Student: The target is Immunity protein 50 from Paenibacillaceae: MCEMNPYLYGEIIPSTSIGEYRLGIKLNELLNGIDVEYTLKKSRSNTFTHVVDIEGMSFFFDFSTELLIQITVSSGYKGKYKGLIGIGSILIEYKDQISYQLDKEDNDCGLFLPNAPGMWIQTAKWGDDNAPIELISVNKIHKNW

The starting design is a 63-residue minibinder: PSSELYEVEAEYVDENGNLVTVVAVADKSEEDIRVILPEGVITLNDFISDLPGEWTMTMRKLN

Co-folded model of the target and the binder:
Amino acid sequence: MCEMNPYLYGEIIPSTSIGEYRLGIKLNELLNGIDVEYTLKKSRSNTFTHVVDIEGMSFFFDFSTELLIQITVSSGYKGKYKGLIGIGSILIEYKDQISYQLDKEDNDCGLFLPNAPGMWIQTAKWGDDNAPIELISVNKIHKNW
Amino acid sequence: PSSELYEVEAEYVDENGNLVTVVAVADKSEEDIRVILPEGVITLNDFISDLPGEWTMTMRKLN
């Protein structure tokens, strides 16, 4: 457990936020709140105008609204959804507490969480609830701010 | 209000195909981030607006 980086411990809240970082903020609002090393990238994508990366977290800004529309956490992140699952969790161990369905024909992740709209989980093995979670994303579903 | 200093390193390819690296210091306050260049001080937004095409910028806290 790393005690040096408190931003890694924030709660994952679908469609809304991860830790103190709230969907719908502007780029300068995000950058003013980051106090660790980060990388900011701009591409000619028609999906995202900017991406900000810090250790364990990535922030994606919508091309059309220029607001934060997706936050993804990855290796090193310690915070959890409902205090139960996070990076490294084995989803099948929580089957009585977290509703999910396997869908290997889903091109995004092979998993579907019907009670967590605006949250997206990818495990180490496509569509496998017995593989550790590698990515968790929260995103705006309808761009309603 | 307190401020914090950062090293800014930006990288892009210019109109002639040359890889360009810009290194500067930035001063982050509660209100904005300002990049300190030899020719003057500008906001971070103006700094990144002047970068051509696709680019990558790294901000590393100094203090």

Where do they meet?

Tutor: Binder residues W55 to M59 pair with the target's strand from Y38 to K42 through backbone hydrogen bonds. Binder K28 and I33 reach the end of a neighbouring target helix, around L31 and N32. All structures and binding effects here are computed, and none is measured. Each trial is compared with the parent, the best design so far.

Student: Binder I33 rests against target L31. Would ordering I to W at position 33 give me a better binder?

Tutor: No, a worse one is predicted. The variant has no reliable placement on the target, so its contacts cannot say why.

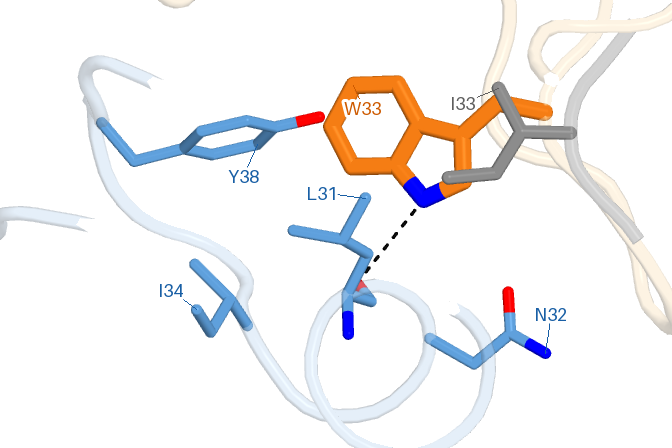
I33W beside target L31, N32, I34 and Y38, with the old side chain gray, the new one orange and target residues blue. Each close-up shows one of several predicted models, with close polar atoms joined by dashes; the text follows the consensus of the predictions, so the two can differ.

Student: Binder D32 grazes target N32, and T56 lies against target K41. With D to T at position 32 and T to W at position 56, is the complex more or less stable?

Tutor: Less stable, by prediction. The binding arrangement is uncertain, and either mutation could be responsible.

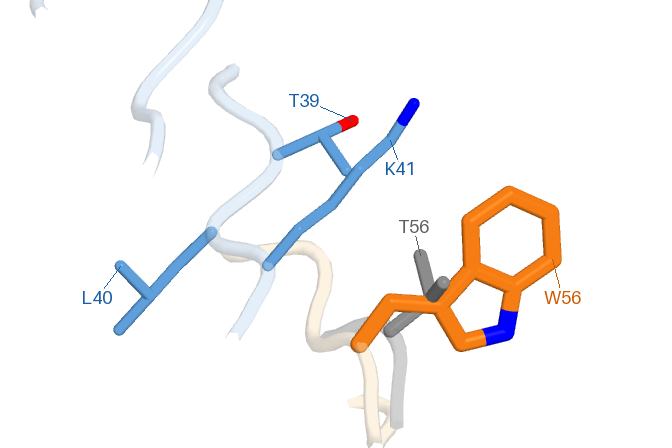
T56W with target T39, L40 and K41.

Student: Binder E54 touches target S43 and R44, hydrogen-bonding to the R44 backbone. Is E to L at position 54 worth pursuing, together with I to L at position 33, beside target L31?

Tutor: No, it is expected to bind worse, with no dependable pose. Leucine's side chain cannot hydrogen-bond, but the two mutations' effects cannot be separated.

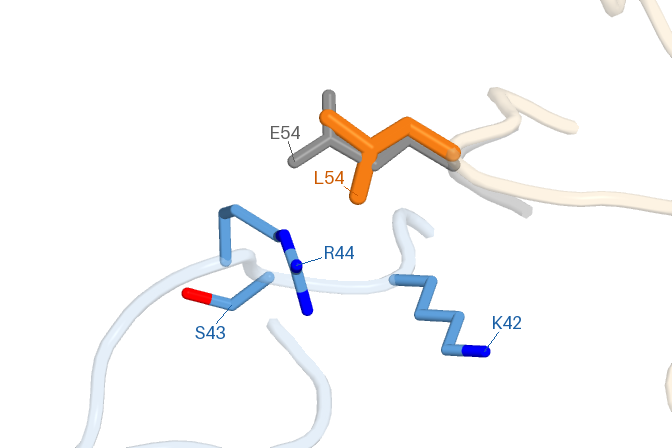
E54L with target K42, S43 and R44.

Student: Binder Y6, on the first strand, only brushes target I34 and D35. Would Y to W at position 6 give me a better binder?

Tutor: Yes, a better one is predicted, and it becomes the parent. W6 lies against target D35, V36 and Y38. The larger ring probably covers surface that tyrosine hardly reaches.

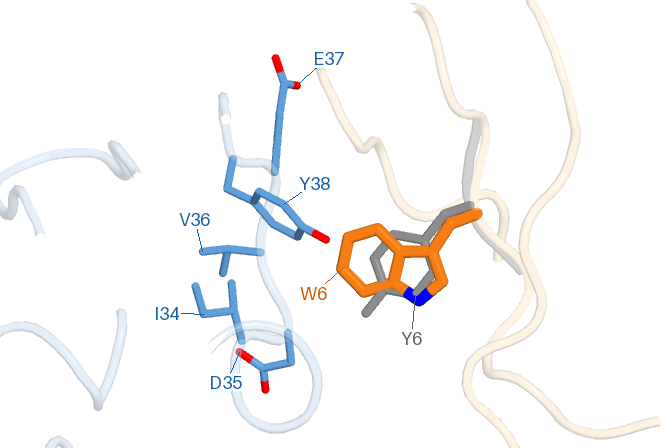
Y6W with target I34, D35, V36, E37 and Y38.

Student: What does E to G at position 54, the loop residue against target S43 and R44, do to the complex's stability?

Tutor: It is computed to fall. G54 only skims target K42 and R44, and the hydrogen bond is gone, although binder W55 gains contact with target K41. Losing glutamate's grip and loosening the loop may both cost something.

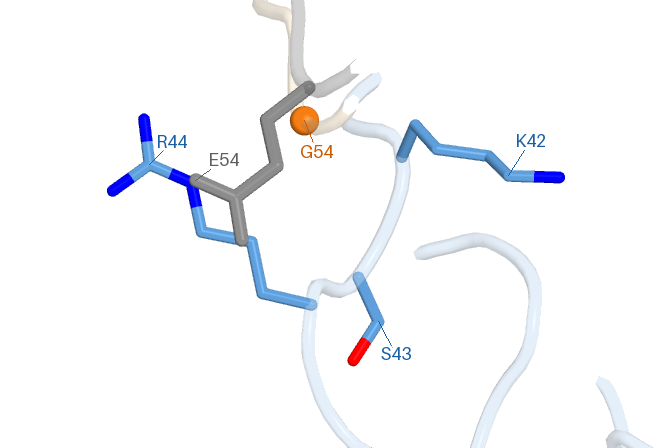
E54G with target K42, S43 and R44.

Student: Binder M57 pairs with target L40 through the backbone and touches its side chain. Is M to L at position 57 worth pursuing?

Tutor: Yes, it is predicted to bind better, and the parent now carries W6 and L57. Both L40 contacts remain, while binder W55 gains target K41 and binder T58 gains target T39. The less flexible leucine may help the paired strands settle together.

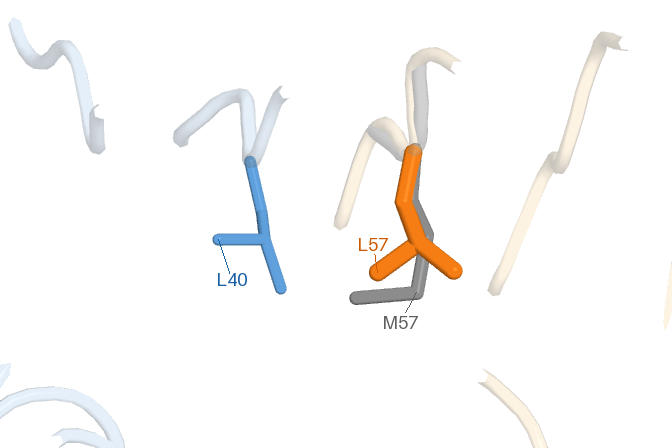
M57L with target L40.

Student: In this parent, would I to W at position 33, against target L31, give me a better binder?

Tutor: No, the prediction is far worse. W33 touches target L31 and Y38 and hydrogen-bonds to the L31 backbone, but binder I48 loses target L40, and W55 loses target K41. The bulky ring may gain its contacts by shifting the rest of the interface.

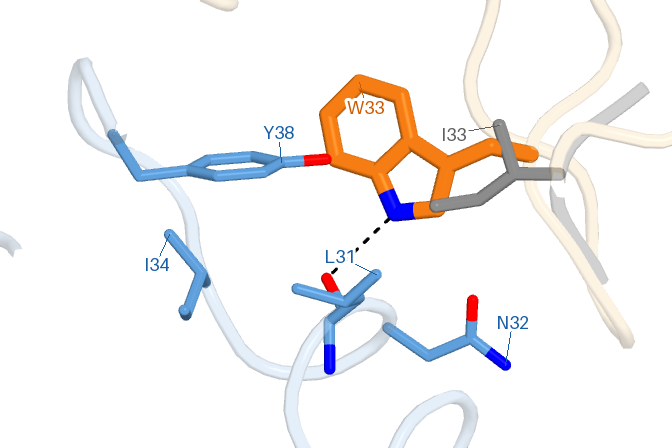
I33W with target L31, N32, I34 and Y38.

Student: Binder L44, in the helix, brushes target L31, and R60 forms a salt bridge with target E37 in this parent. Would L to N at position 44 with R to E at position 60 make the complex more or less stable?

Tutor: Far less stable in the model, with no trustworthy placement. Glutamate could repel target E37, and asparagine removes a hydrophobic side chain, but neither is tested alone.

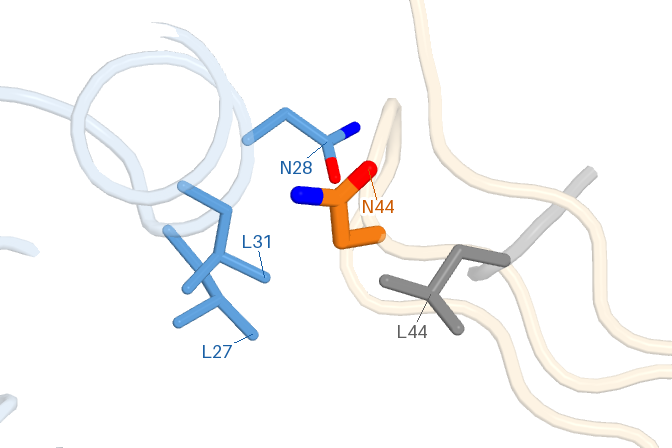
L44N, laid onto the parent's pose, with target L27, N28 and L31.

Student: Binder L57 has backbone and side-chain contact with target L40. Is L to I at position 57 worth pursuing?

Tutor: Not for binding, which is predicted to be about unchanged, so leucine stays. I57 keeps the backbone pairing but loses the side-chain contact. That contact seems dispensable here, perhaps because isoleucine suits a strand well.

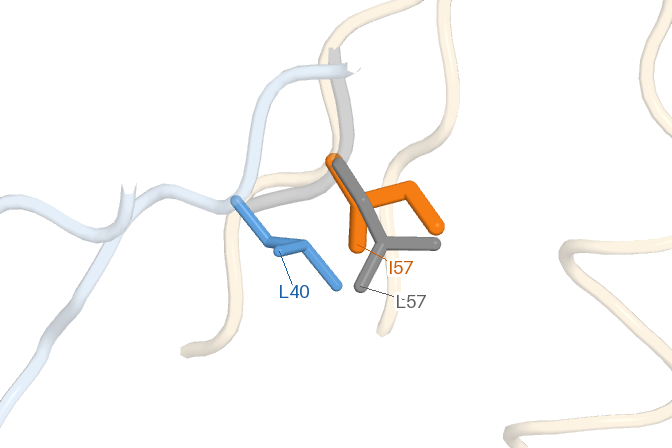
L57I with target L40.

Student: Would ordering I to E at position 33, next to target L31, improve on the parent?

Tutor: No, a far worse binder is predicted. E33 leaves L31 and only grazes target N32. Binder W6 loses target Y38, T58 loses target T39, and the R60 salt bridge breaks. A charge is probably a poor match for this hydrophobic spot.

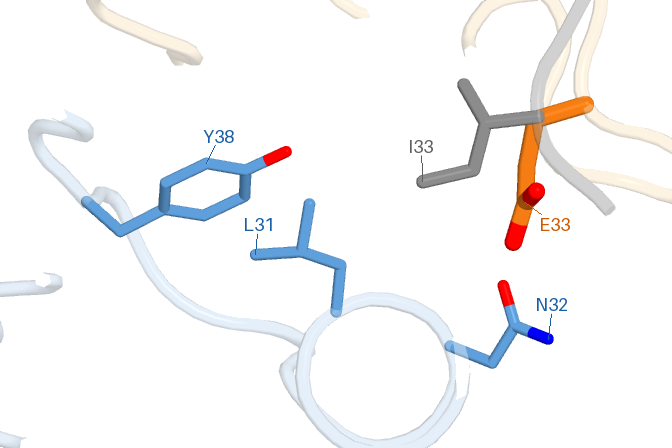
I33E with target L31, N32 and Y38.

Student: Take L to Y at position 44, which brushes target L31, with R to K at position 60, which bridges to target E37. Is the complex more or less stable?

Tutor: Much less stable, as computed. Y44 meets target L31 and hydrogen-bonds to Y38, while K60 touches E37 without a salt bridge. Binder W6 loses target Y38, I33 loses L31, and binder E31 loses its backbone hydrogen bond to target N32. Tyrosine may crowd its neighbours, though lysine could share the blame.

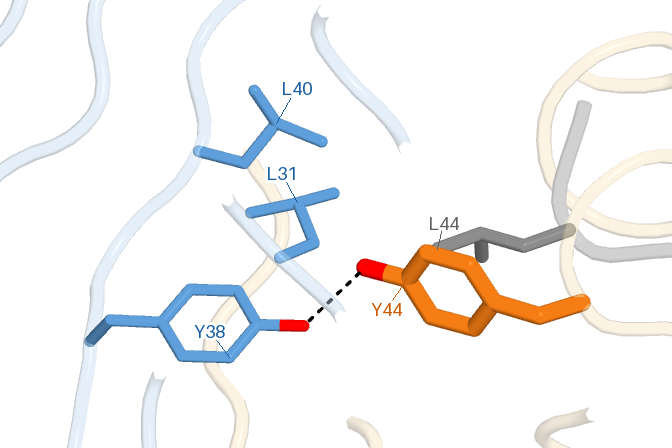
L44Y with target L31, Y38 and L40.

Student: Binder I33 and I48 touch target L31 and L40 respectively. Is I to V at position 33 with I to K at position 48 worth pursuing?

Tutor: No, weaker binding is expected. V33 only skims target N32, and K48 skims target L27, N28 and L40. Binder N45 and K61 gain hydrogen bonds to target N28 and D35, but K28 loses target N32 and W6 loses Y38. The new polar contacts apparently do not repay the lost packing.

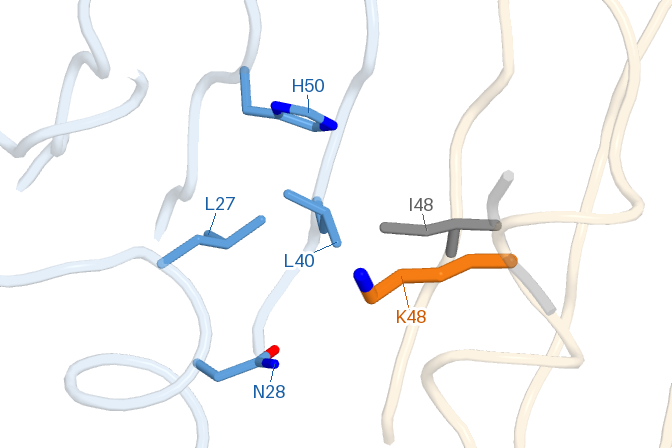
I48K with target L27, N28, L40 and H50.

Student: Binder W6 covers target D35, V36 and Y38, and S29 grazes target N32. Would W to Y at position 6 with S to T at position 29 give me a better binder?

Tutor: No, a far worse one is predicted. Y6 again just brushes target I34 and D35, T29 makes no lasting contact, and binder W55 loses target K41. This fits the earlier preference for tryptophan, though T29 may add to the drop.

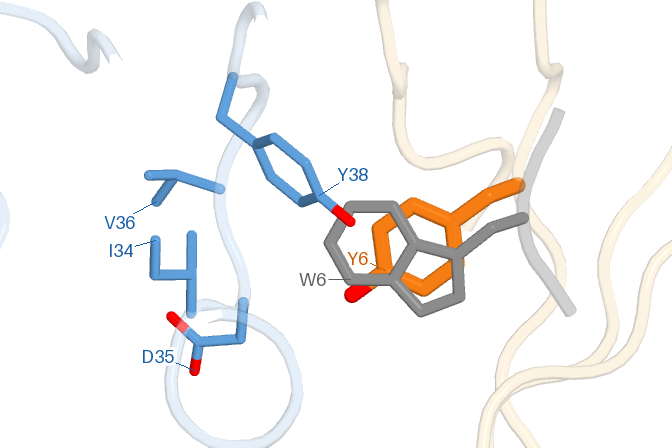
W6Y with target I34, D35, V36 and Y38.

Student: Binder T56 lies against target K41. With T to H at position 56, is the complex more or less stable?

Tutor: Less stable, by prediction. H56 still touches K41, so the contacts do not explain it. Threonine's preference for strands may matter.

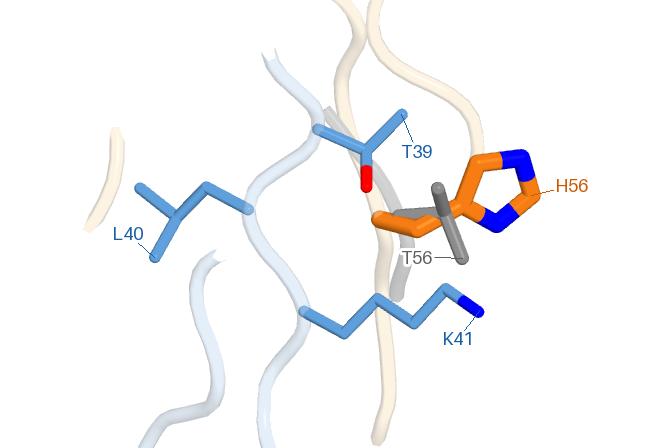
T56H with target T39, L40 and K41.

Student: Is W to N at position 6, over target D35, V36 and Y38, worth pursuing?

Tutor: No, it is modelled to bind worse. N6 holds no steady contact, binder K28 loses target N32, and W55 loses target K41. Asparagine is probably too small to span this patch.

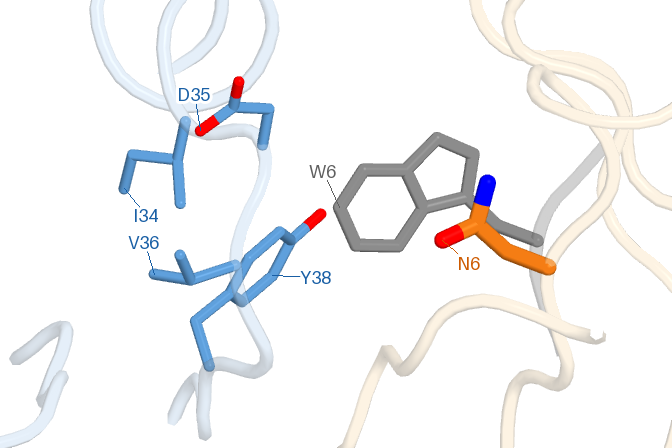
W6N with target I34, D35, V36 and Y38.

Student: Binder E4 sits near the like-charged target D35, and D32 grazes target N32. Would ordering E to H at position 4 with D to I at position 32 give me a better binder?

Tutor: No, a worse one is expected. Neither new residue keeps hold of the target. Binder K28 loses its hydrogen bond to N32, and I48 and L57 stop packing against target L40. Any relief of repulsion seems outweighed, though by which mutation is unclear.

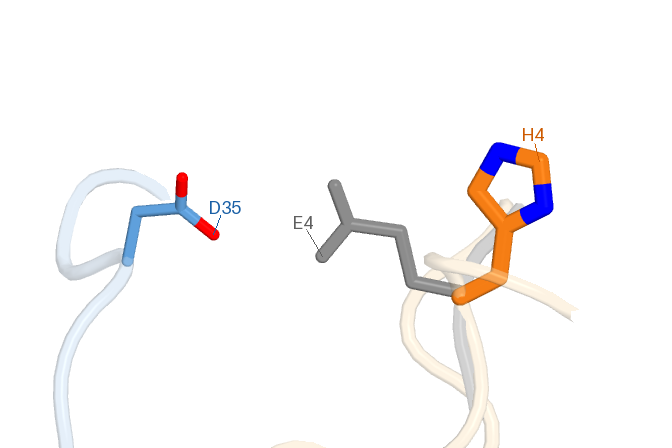
E4H with target D35.

Student: Binder K28 hydrogen-bonds to the backbone of target N32 and I34, and I33 touches target L31. How stable is the complex with K to E at position 28 and I to A at position 33?

Tutor: Far less stable, in the prediction. Neither new residue holds a contact, binder E31 loses its bond to N32, and I48 loses target L40. The pair likely removes a polar and a hydrophobic anchor at once.

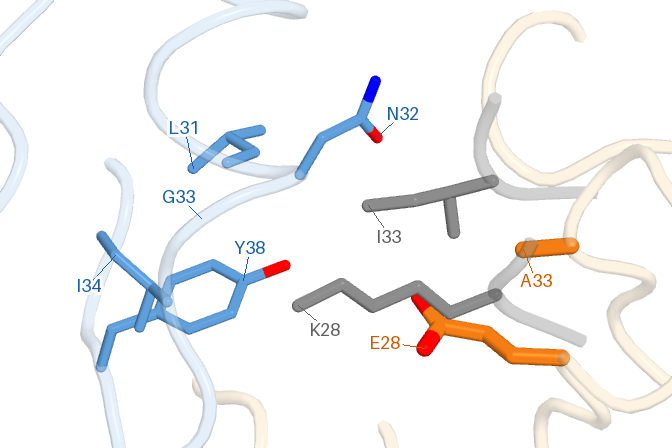
K28E and I33A with target L31, N32, G33, I34 and Y38.

Student: Is K to D at position 28 worth pursuing alone, at that contact with target N32 and I34?

Tutor: No, it is predicted to bind worse. D28 only grazes N32, and binder I48 loses target L40. Lysine probably suits the exposed backbone carbonyls at the end of the target helix, to which a short acidic side chain cannot donate hydrogen bonds.

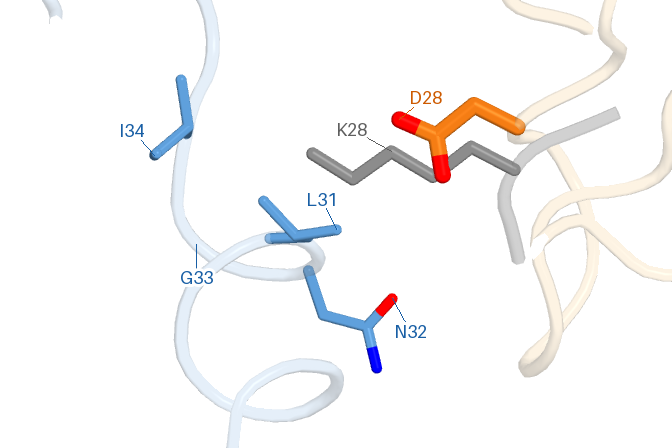
K28D with target L31, N32, G33 and I34.

Student: Binder I33 touches target L31, while N45, in the helix, has no steady target contact. Would I to W at position 33 with N to M at position 45 give me a better binder?

Tutor: Yes, a better one is predicted, and both mutations are kept. W33 again meets target L31 and Y38 and bonds to the L31 backbone, while M45 lies against target L27 and N28. Binder W6 trades target Y38 for E37, and K61 gains a backbone bond to E37, although the R60 salt bridge and T58's contact with T39 go. W33 alone fares far worse in the same parent, so M45 makes the difference, perhaps by bracing the binder against the target helix. M45 without W33 is untested.

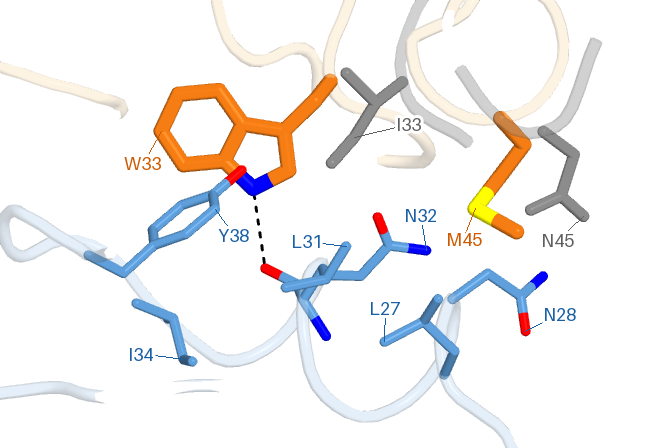
I33W and N45M with target L27, N28, L31, N32, I34 and Y38.

Student: Which design is best overall?

Tutor: That one, carrying W6, W33, M45 and L57. It is predicted to bind far better than the start, with a confidently modelled interface: PSSELWEVEAEYVDENGNLVTVVAVADKSEEDWRVILPEGVITLMDFISDLPGEWTLTMRKLN

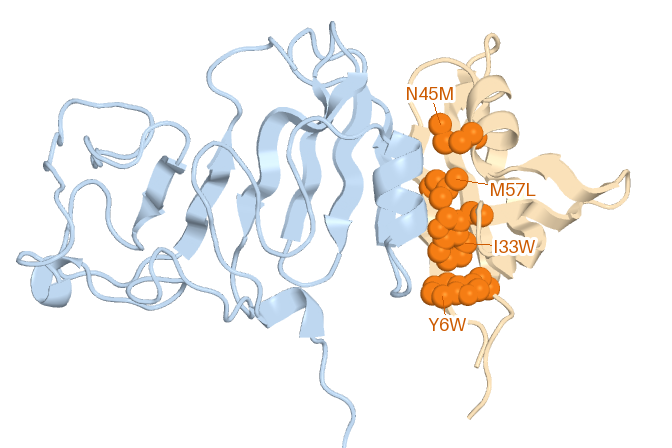
The final complex, with the target pale blue, the binder pale orange and side chains that differ from the start as orange spheres.

Student: So what does this target want from a binder?

Tutor: The predictions favor a binder strand paired with target Y38 to K42, with W55 spread over target L40, K41, K42 and H50, threonine at 56, and leucine or isoleucine at 57. Just before that strand, they favor E54 reaching the target R44 backbone. They also favor tryptophan at binder position 6 over the target's D35 to E37 loop, and lysine at 28 for the backbone of target N32 and I34. Target L31 seems to want a hydrophobic partner at binder position 33, with tryptophan paying off only alongside M45 against target L27 and N28.

The predictions argue against acidic residues at binder positions 28 and 33, smaller side chains at 6, glycine at 54 and histidine at 56. Changes at 44, 48 and 60 lose only in pairs, so their separate costs remain unknown. Avoid judging a bulky residue by its own new contacts, because the model can lose more elsewhere on the interface.